Designing a minibinder against shikimate kinase

The target is shikimate kinase from Planctomycetota.

Target sequence: MAHIALIGLPGSGKSTLGPLLGEALQAPFLDVDKVLEQSSGSTPRQWVEDLDWETFRSAESVVLASLHRNLEMSESLVLGCGGGIVEAAENRLILEKWQCVWLDAADEILVDRTCDSDRPDHPGISPRDVPRVLRAQREKWYRQLGGEAVDTSNLNPEEVLAIIMKRWGI

Starting binder sequence: SEAIDILQAILDVILDLFFLRFKHGRDDDDIIEYMEEIAEEYAEQSGDPKVKKIFDRLIKPLRRKQ

All structures and binding outcomes here are computed predictions, and none has been measured in an experiment.

1. L11Q+I54V is expected to reduce affinity relative to the starting design. Binder L11, in helix 1, lies against target L36, A59 and V62, while binder I54, in helix 3, meets target L51 and T55. The candidate cannot be placed reliably on the target. A polar amide probably suits the greasy patch around binder position 11 poorly, although the shorter valine may also contribute.

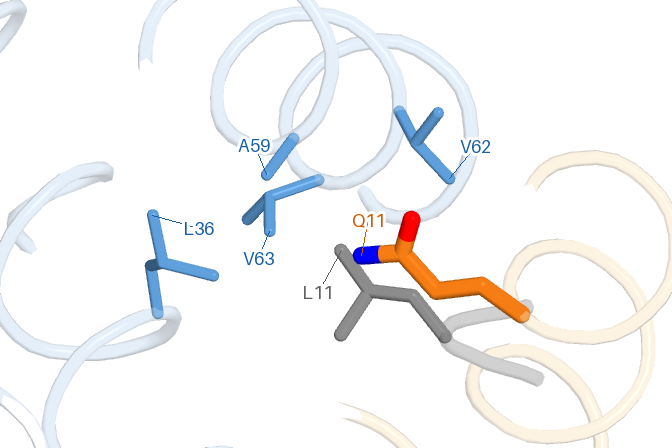
Binder change L11Q, with the old side chain in gray, the new one in orange, and target L36, A59, V62 and V63 in blue. In every panel, a dashed line is a polar contact in that particular model; the description keeps to bonds found in a majority of the models.

2. L11I+L15F+P61Q is expected to give a weaker binder than the start. Binder L15 sits one turn beyond L11 and covers target V62, V63 and S66, and binder P61 in helix 3 rests on target S40. No dependable binding arrangement emerges for the candidate. Both helix 1 replacements remain hydrophobic, so shape may matter there, but their effects cannot be separated from that of P61Q.

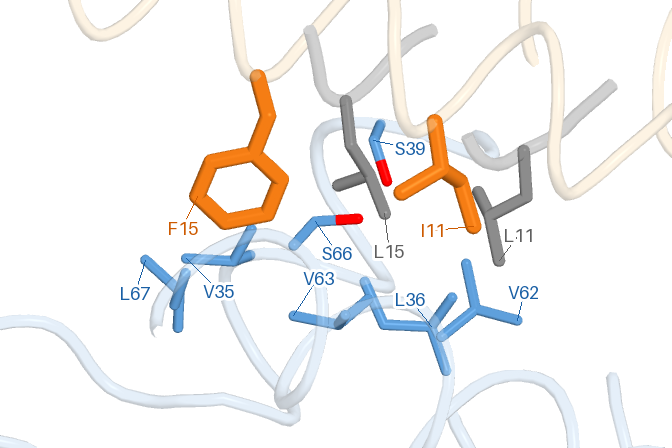
Binder changes L15F and L11I near target V35, L36, V62, V63 and S66.

3. L7N is expected to reduce affinity sharply. In the starting design, this helix 1 leucine nestles among target W47, T55, S58 and A59, whereas with asparagine the binder's placement becomes uncertain. The likely cost is replacing a nonpolar partner for the tryptophan ring with an amide that needs hydrogen bonds.

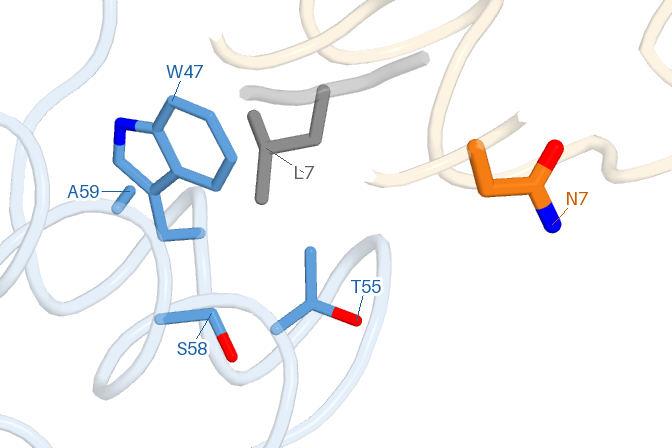
Binder change L7N, overlaid on the earlier design's pose, with target W47, T55, S58 and A59.

4. With I54Y, the candidate is expected to be a weaker binder. Isoleucine fits against target L51 and T55, and the tyrosine version has no trustworthy pose to compare with it. A long, rigid aromatic side chain may be hard to accommodate where helix 3 meets the target.

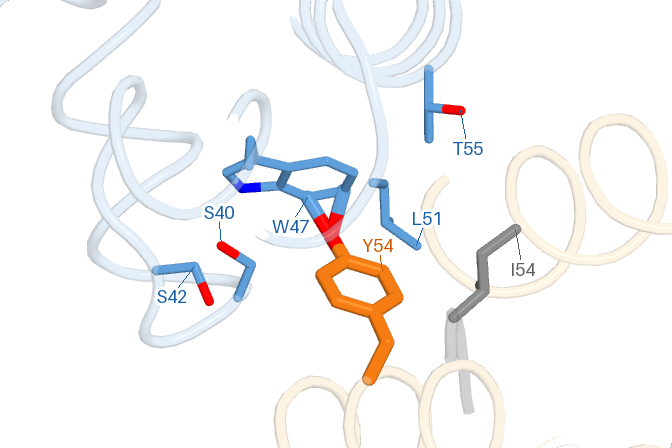
Binder change I54Y beside target S42, W47, L51 and T55.

5. R57T is expected to leave affinity about the same. The helix 3 arginine forms a hydrogen bond with target S42 and a salt bridge with target D50, and lies along W47 and L51. Threonine keeps only the contacts with target W47 and L51, suggesting that arginine's polar links bring little net benefit. The starting design is retained.

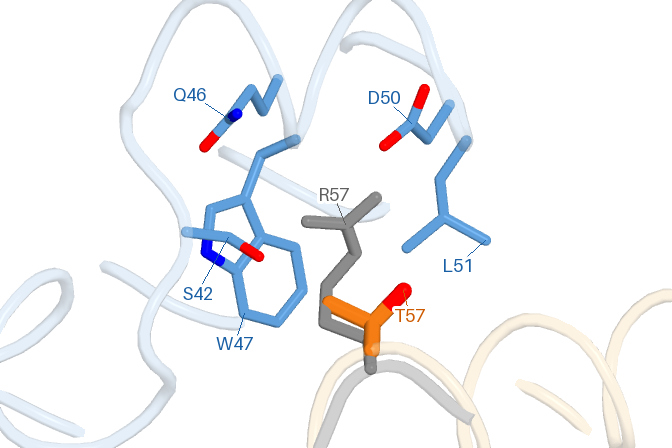
Binder change R57T with target S42, W47, D50 and L51.

6. Little change in affinity is expected from D12I. The helix 1 aspartate pairs with target R69, while isoleucine only grazes target V62 and R69. Binder Q8 gains a hydrogen bond to target S58, so the lost salt bridge may be either offset or of modest value. The change is not adopted.

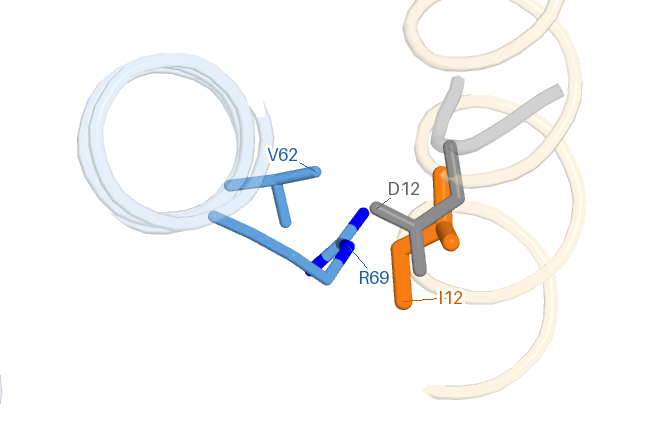
Binder change D12I next to target V62 and R69.

7. L15V is expected to bind about as well as the start. The smaller side chain gives up target V62 but still reaches V63 and S66. Elsewhere, binder D16 gains a hydrogen bond to target S66, and binder F18 meets target Q38. A compact hydrophobic residue seems sufficient here, though the starting sequence remains the best design so far.

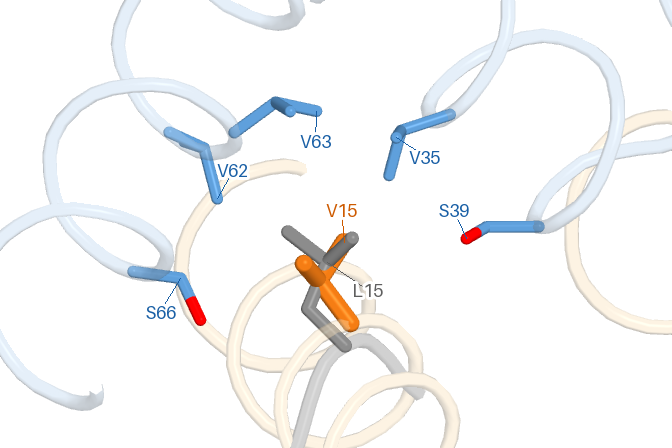
Binder change L15V facing target V62, V63 and S66.

8. L11K+F19M+F22Y is expected to reduce affinity. Farther along helix 1, binder F19 normally covers target S66, L67 and N70, and binder F22 lies on target P28 and L30. The candidate's own contacts are too uncertain to read. Placing a charge against target L36, A59 and V62 is a plausible liability, but L11K is not tested alone.

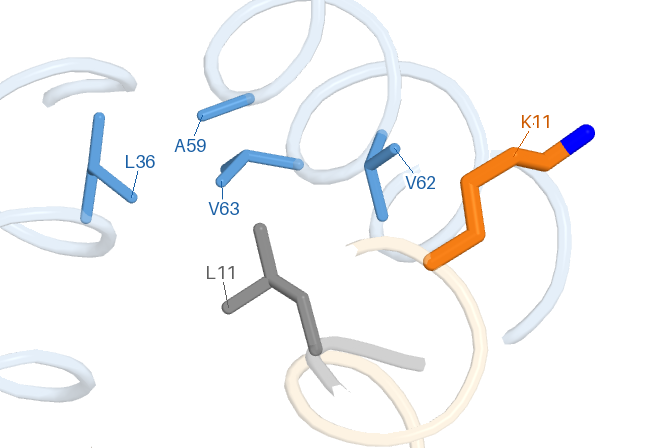
Binder change L11K, superimposed on the earlier design's pose, with target L36, A59, V62 and V63.

9. A much weaker binder is expected from D16T+F19A+I54F. Binder D16 in helix 1 ordinarily forms a salt bridge with target R69 and a hydrogen bond with target N70. This candidate removes that charge, strips the ring from binder position 19 and adds bulk at 54, and it has no reliable pose. Any of these changes could contribute.

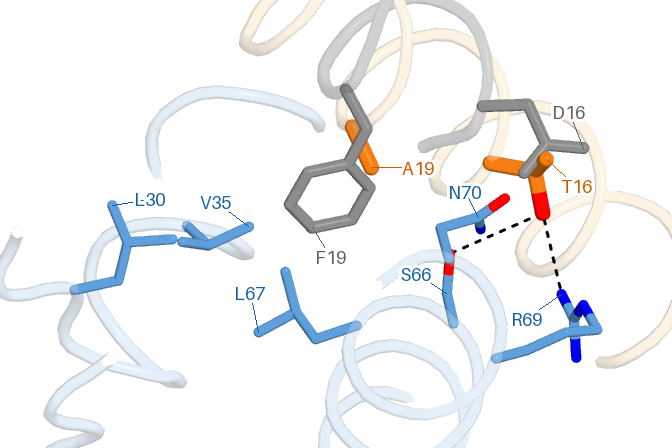
Binder changes D16T and F19A near target S66, L67, R69 and N70.

10. R57K is expected to enhance affinity. Lysine reproduces the arginine's hydrogen bond to target S42, its salt bridge with target D50 and its contacts with W47 and L51. Both residues carry a positive charge on a long stem, and the contacts do not explain the gain. This becomes the best design so far, and K57 is carried forward.

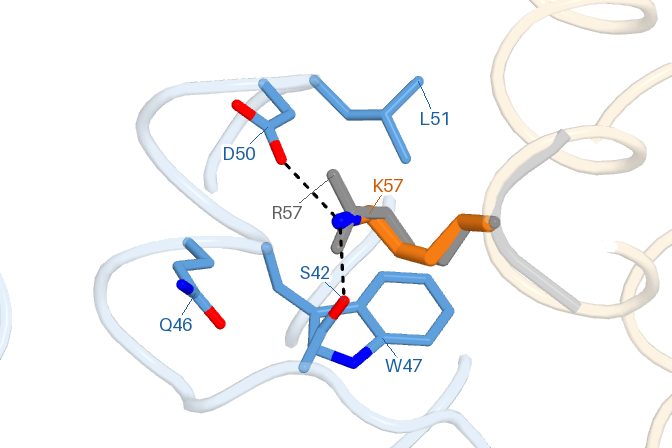
Binder change R57K among target S42, W47, D50 and L51.

11. D12Q, added to the R57K design, is expected to make little difference to affinity. Glutamine stays against target R69 but cannot form the aspartate's salt bridge. As with D12I, a negative charge at this binder position appears dispensable in this setting. The change is not kept.

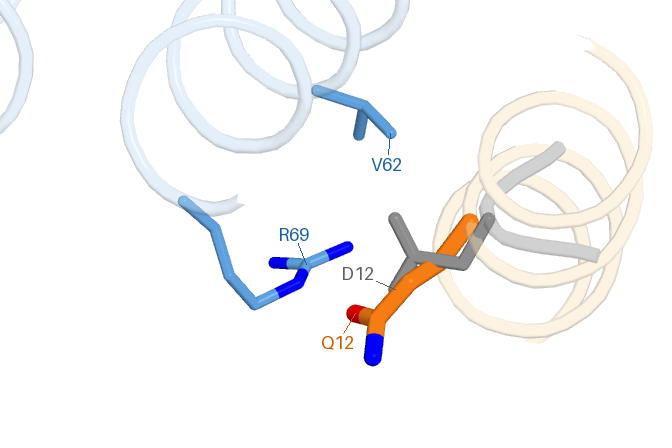
Binder change D12Q with target V62 and R69.

12. F19R+P61S is expected to reduce affinity greatly. It replaces the binder's ring over target S66, L67 and N70, along with the proline against target S40, and the resulting complex is poorly defined. Arginine may be unwelcome beside the target's hydrophobic L67 and positive R69, though a contribution from the serine cannot be excluded.

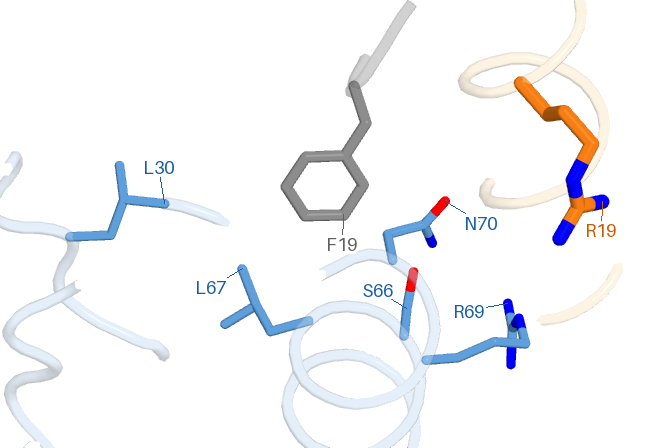
Binder change F19R, laid over the earlier design's pose, with target S66, L67, R69 and N70.

13. D12E+L15V+F19Y is expected to produce a stronger binder. Binder E12 keeps the salt bridge to target R69 and also lies along it, while binder V15 trades target V62 for L67. Binder Y19 leaves target S66 and L67, stays on N70 and adds a hydrogen bond to E75. Binder F18 gains target L30, and binder K23 loses its hydrogen bond to the target N70 backbone. The tyrosine hydroxyl offers a plausible explanation, and L15V was neutral alone, but no single change can be credited. All three are carried forward.

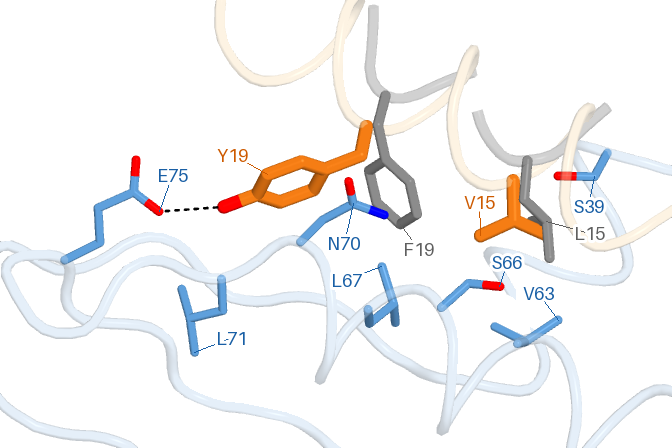
Binder changes L15V and F19Y with target V63, S66, L67, N70 and E75.

14. K23I is expected to enhance affinity. This helix 1 lysine forms salt bridges with target E72 and E75, whereas isoleucine settles against target P28. Contact with target S40 also passes from binder P61 to L58. A nonpolar fit against proline may be worth more than charge pairs that compete with water. I23 joins the best design so far.

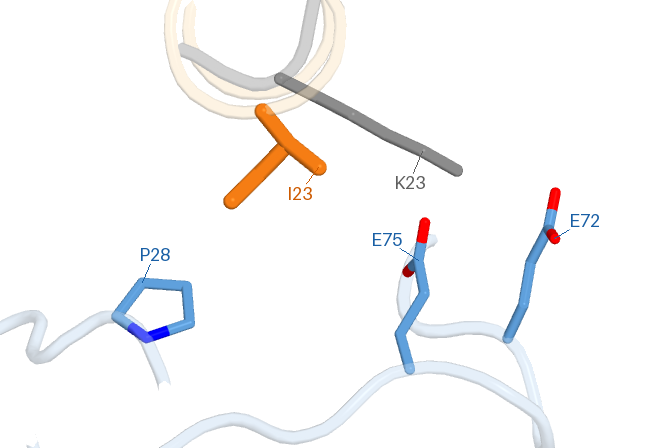
Binder change K23I near target P28, E72 and E75.

15. With P61A, a stronger binder is expected. Proline by now only brushes target S40, and alanine makes similarly faint contact with target Q38 through G41. Binder D16 gains a hydrogen bond to target S66, and binder K53 a salt bridge with target D50. Meanwhile, binder I4 and L7 lose target S58, and L7 also loses A59. The benefit may be indirect, since alanine suits a helix better than proline does. A61 is kept.

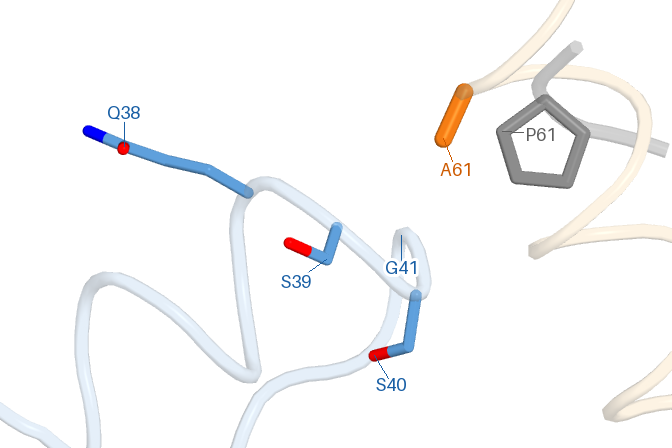
Binder change P61A alongside target Q38, S39, S40 and G41.

16. L7R+E12D is expected to give a far weaker binder. The binder adopts a different pose, in which R7 exchanges leucine's contact with target W47 for a salt bridge to E54, a hydrogen bond to S58 and contact with T55. Binder D12 has no steady partner, so the bridge to target R69 is gone. Aspartate was tolerated there earlier, and L7N was costly alone, making the loss of leucine the likelier, though unproven, cause.

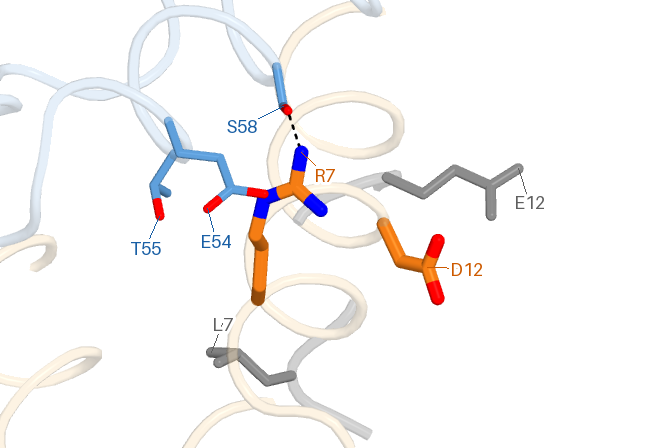
Binder changes L7R and E12D, with the old binder overlaid on the new pose, near target E54, T55 and S58.

17. H24R is expected to reduce affinity substantially. The helix 1 histidine forms a hydrogen bond with target E75. Arginine instead makes salt bridges with target E72 and E75 and a hydrogen bond to the N70 backbone, while binder Y19 gains target L71. These added contacts do not account for the loss, and H24 stays.

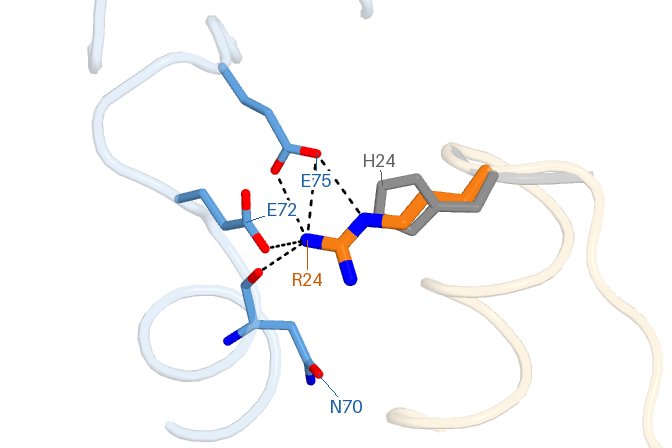
Binder change H24R beside target N70, E72 and E75.

18. A large reduction in affinity is expected from L7M. Methionine preserves the contact with target W47 and extends to L51, and binder K57 regains a hydrogen bond to target S42. However, binder I4 leaves target T55, and the hydrogen bond between the backbones of binder L58 and target S40 disappears. The longer side chain may disturb how both helices sit, so hydrophobicity alone seems insufficient here.

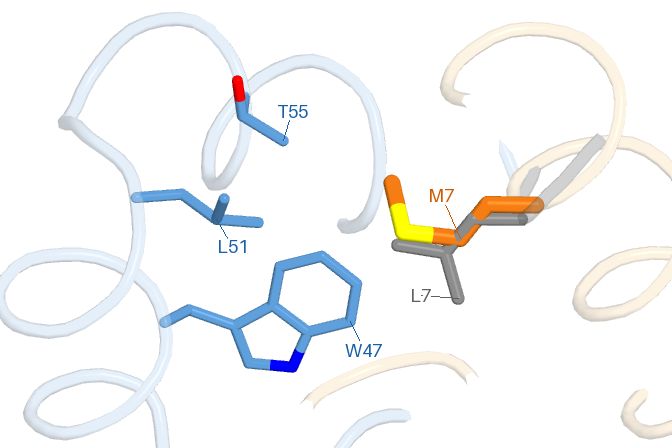
Binder change L7M with target W47, L51 and T55.

19. Q8L+I14V is expected to enhance affinity. In helix 1, binder Q8 contacts only target V62, whereas leucine spans target S58, A59 and V62. Binder V14 maintains isoleucine's contact with target S39, and binder E12 gains target V62. Broader nonpolar coverage of the target helix is a reasonable explanation, although neither change is tested separately. Both are kept.

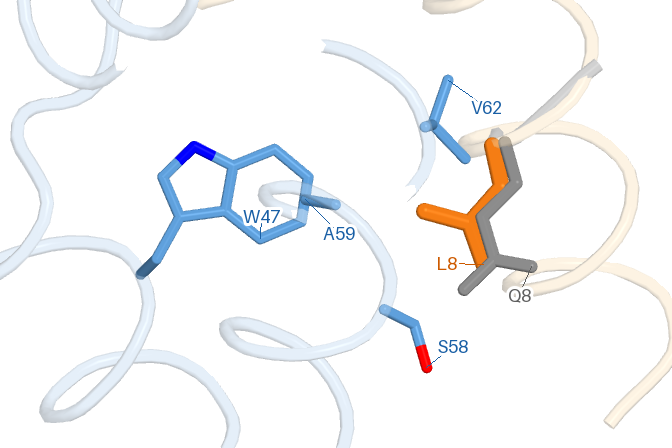
Binder change Q8L near target W47, S58, A59 and V62.

Candidate 19 is the best design overall and is expected to be a much stronger binder than the start. It carries Q8L+D12E+I14V+L15V+F19Y+K23I+R57K+P61A.

Final binder sequence: SEAIDILLAILEVVVDLFYLRFIHGRDDDDIIEYMEEIAEEYAEQSGDPKVKKIFDKLIKALRRKQ

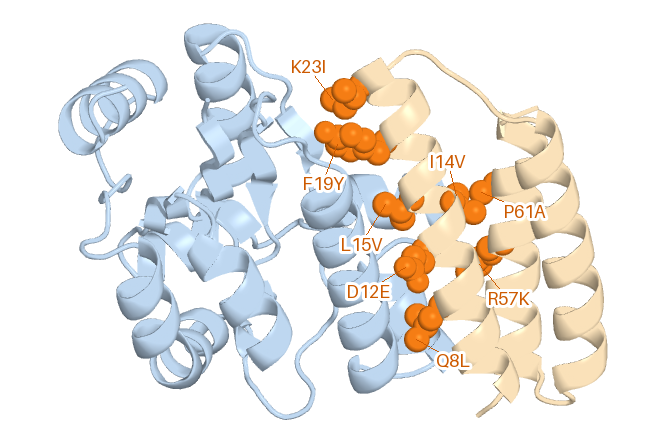
The whole final complex, with the target in pale blue, the binder in pale orange and side chains that differ from the start as orange spheres.

The predictions favor a largely hydrophobic face along binder helix 1. Leucine at position 7, against target W47, is the clearest preference, since every candidate replacing it fares far worse. Binder L8, L11 and V15 cover the target surface formed by V35, L36, A59, V62 and V63. Position 15 accepts leucine or valine, while every replacement of L11 fares worse, always alongside other changes. Farther along, binder F18, F22 and I23 supply nonpolar cover for target P28 and L30, and the favored designs keep an aromatic ring at binder position 19, where tyrosine can reach target E75.

Around that face, the favored design pairs binder E12 and D16 with target R69, although the charge at 12 appears optional in early candidates. In helix 3, it keeps binder I54 against target W47 and L51, binder K53 and K57 near target D50, and binder L58 on target S40, with alanine preferred over proline at binder position 61. The predictions argue against polar residues at binder positions 7 and 11, methionine at 7, aromatic bulk at 54 and arginine at 24. They also give no support to pursuing salt bridges with target E72 and E75, as the designs without them are favored at both binder positions 23 and 24.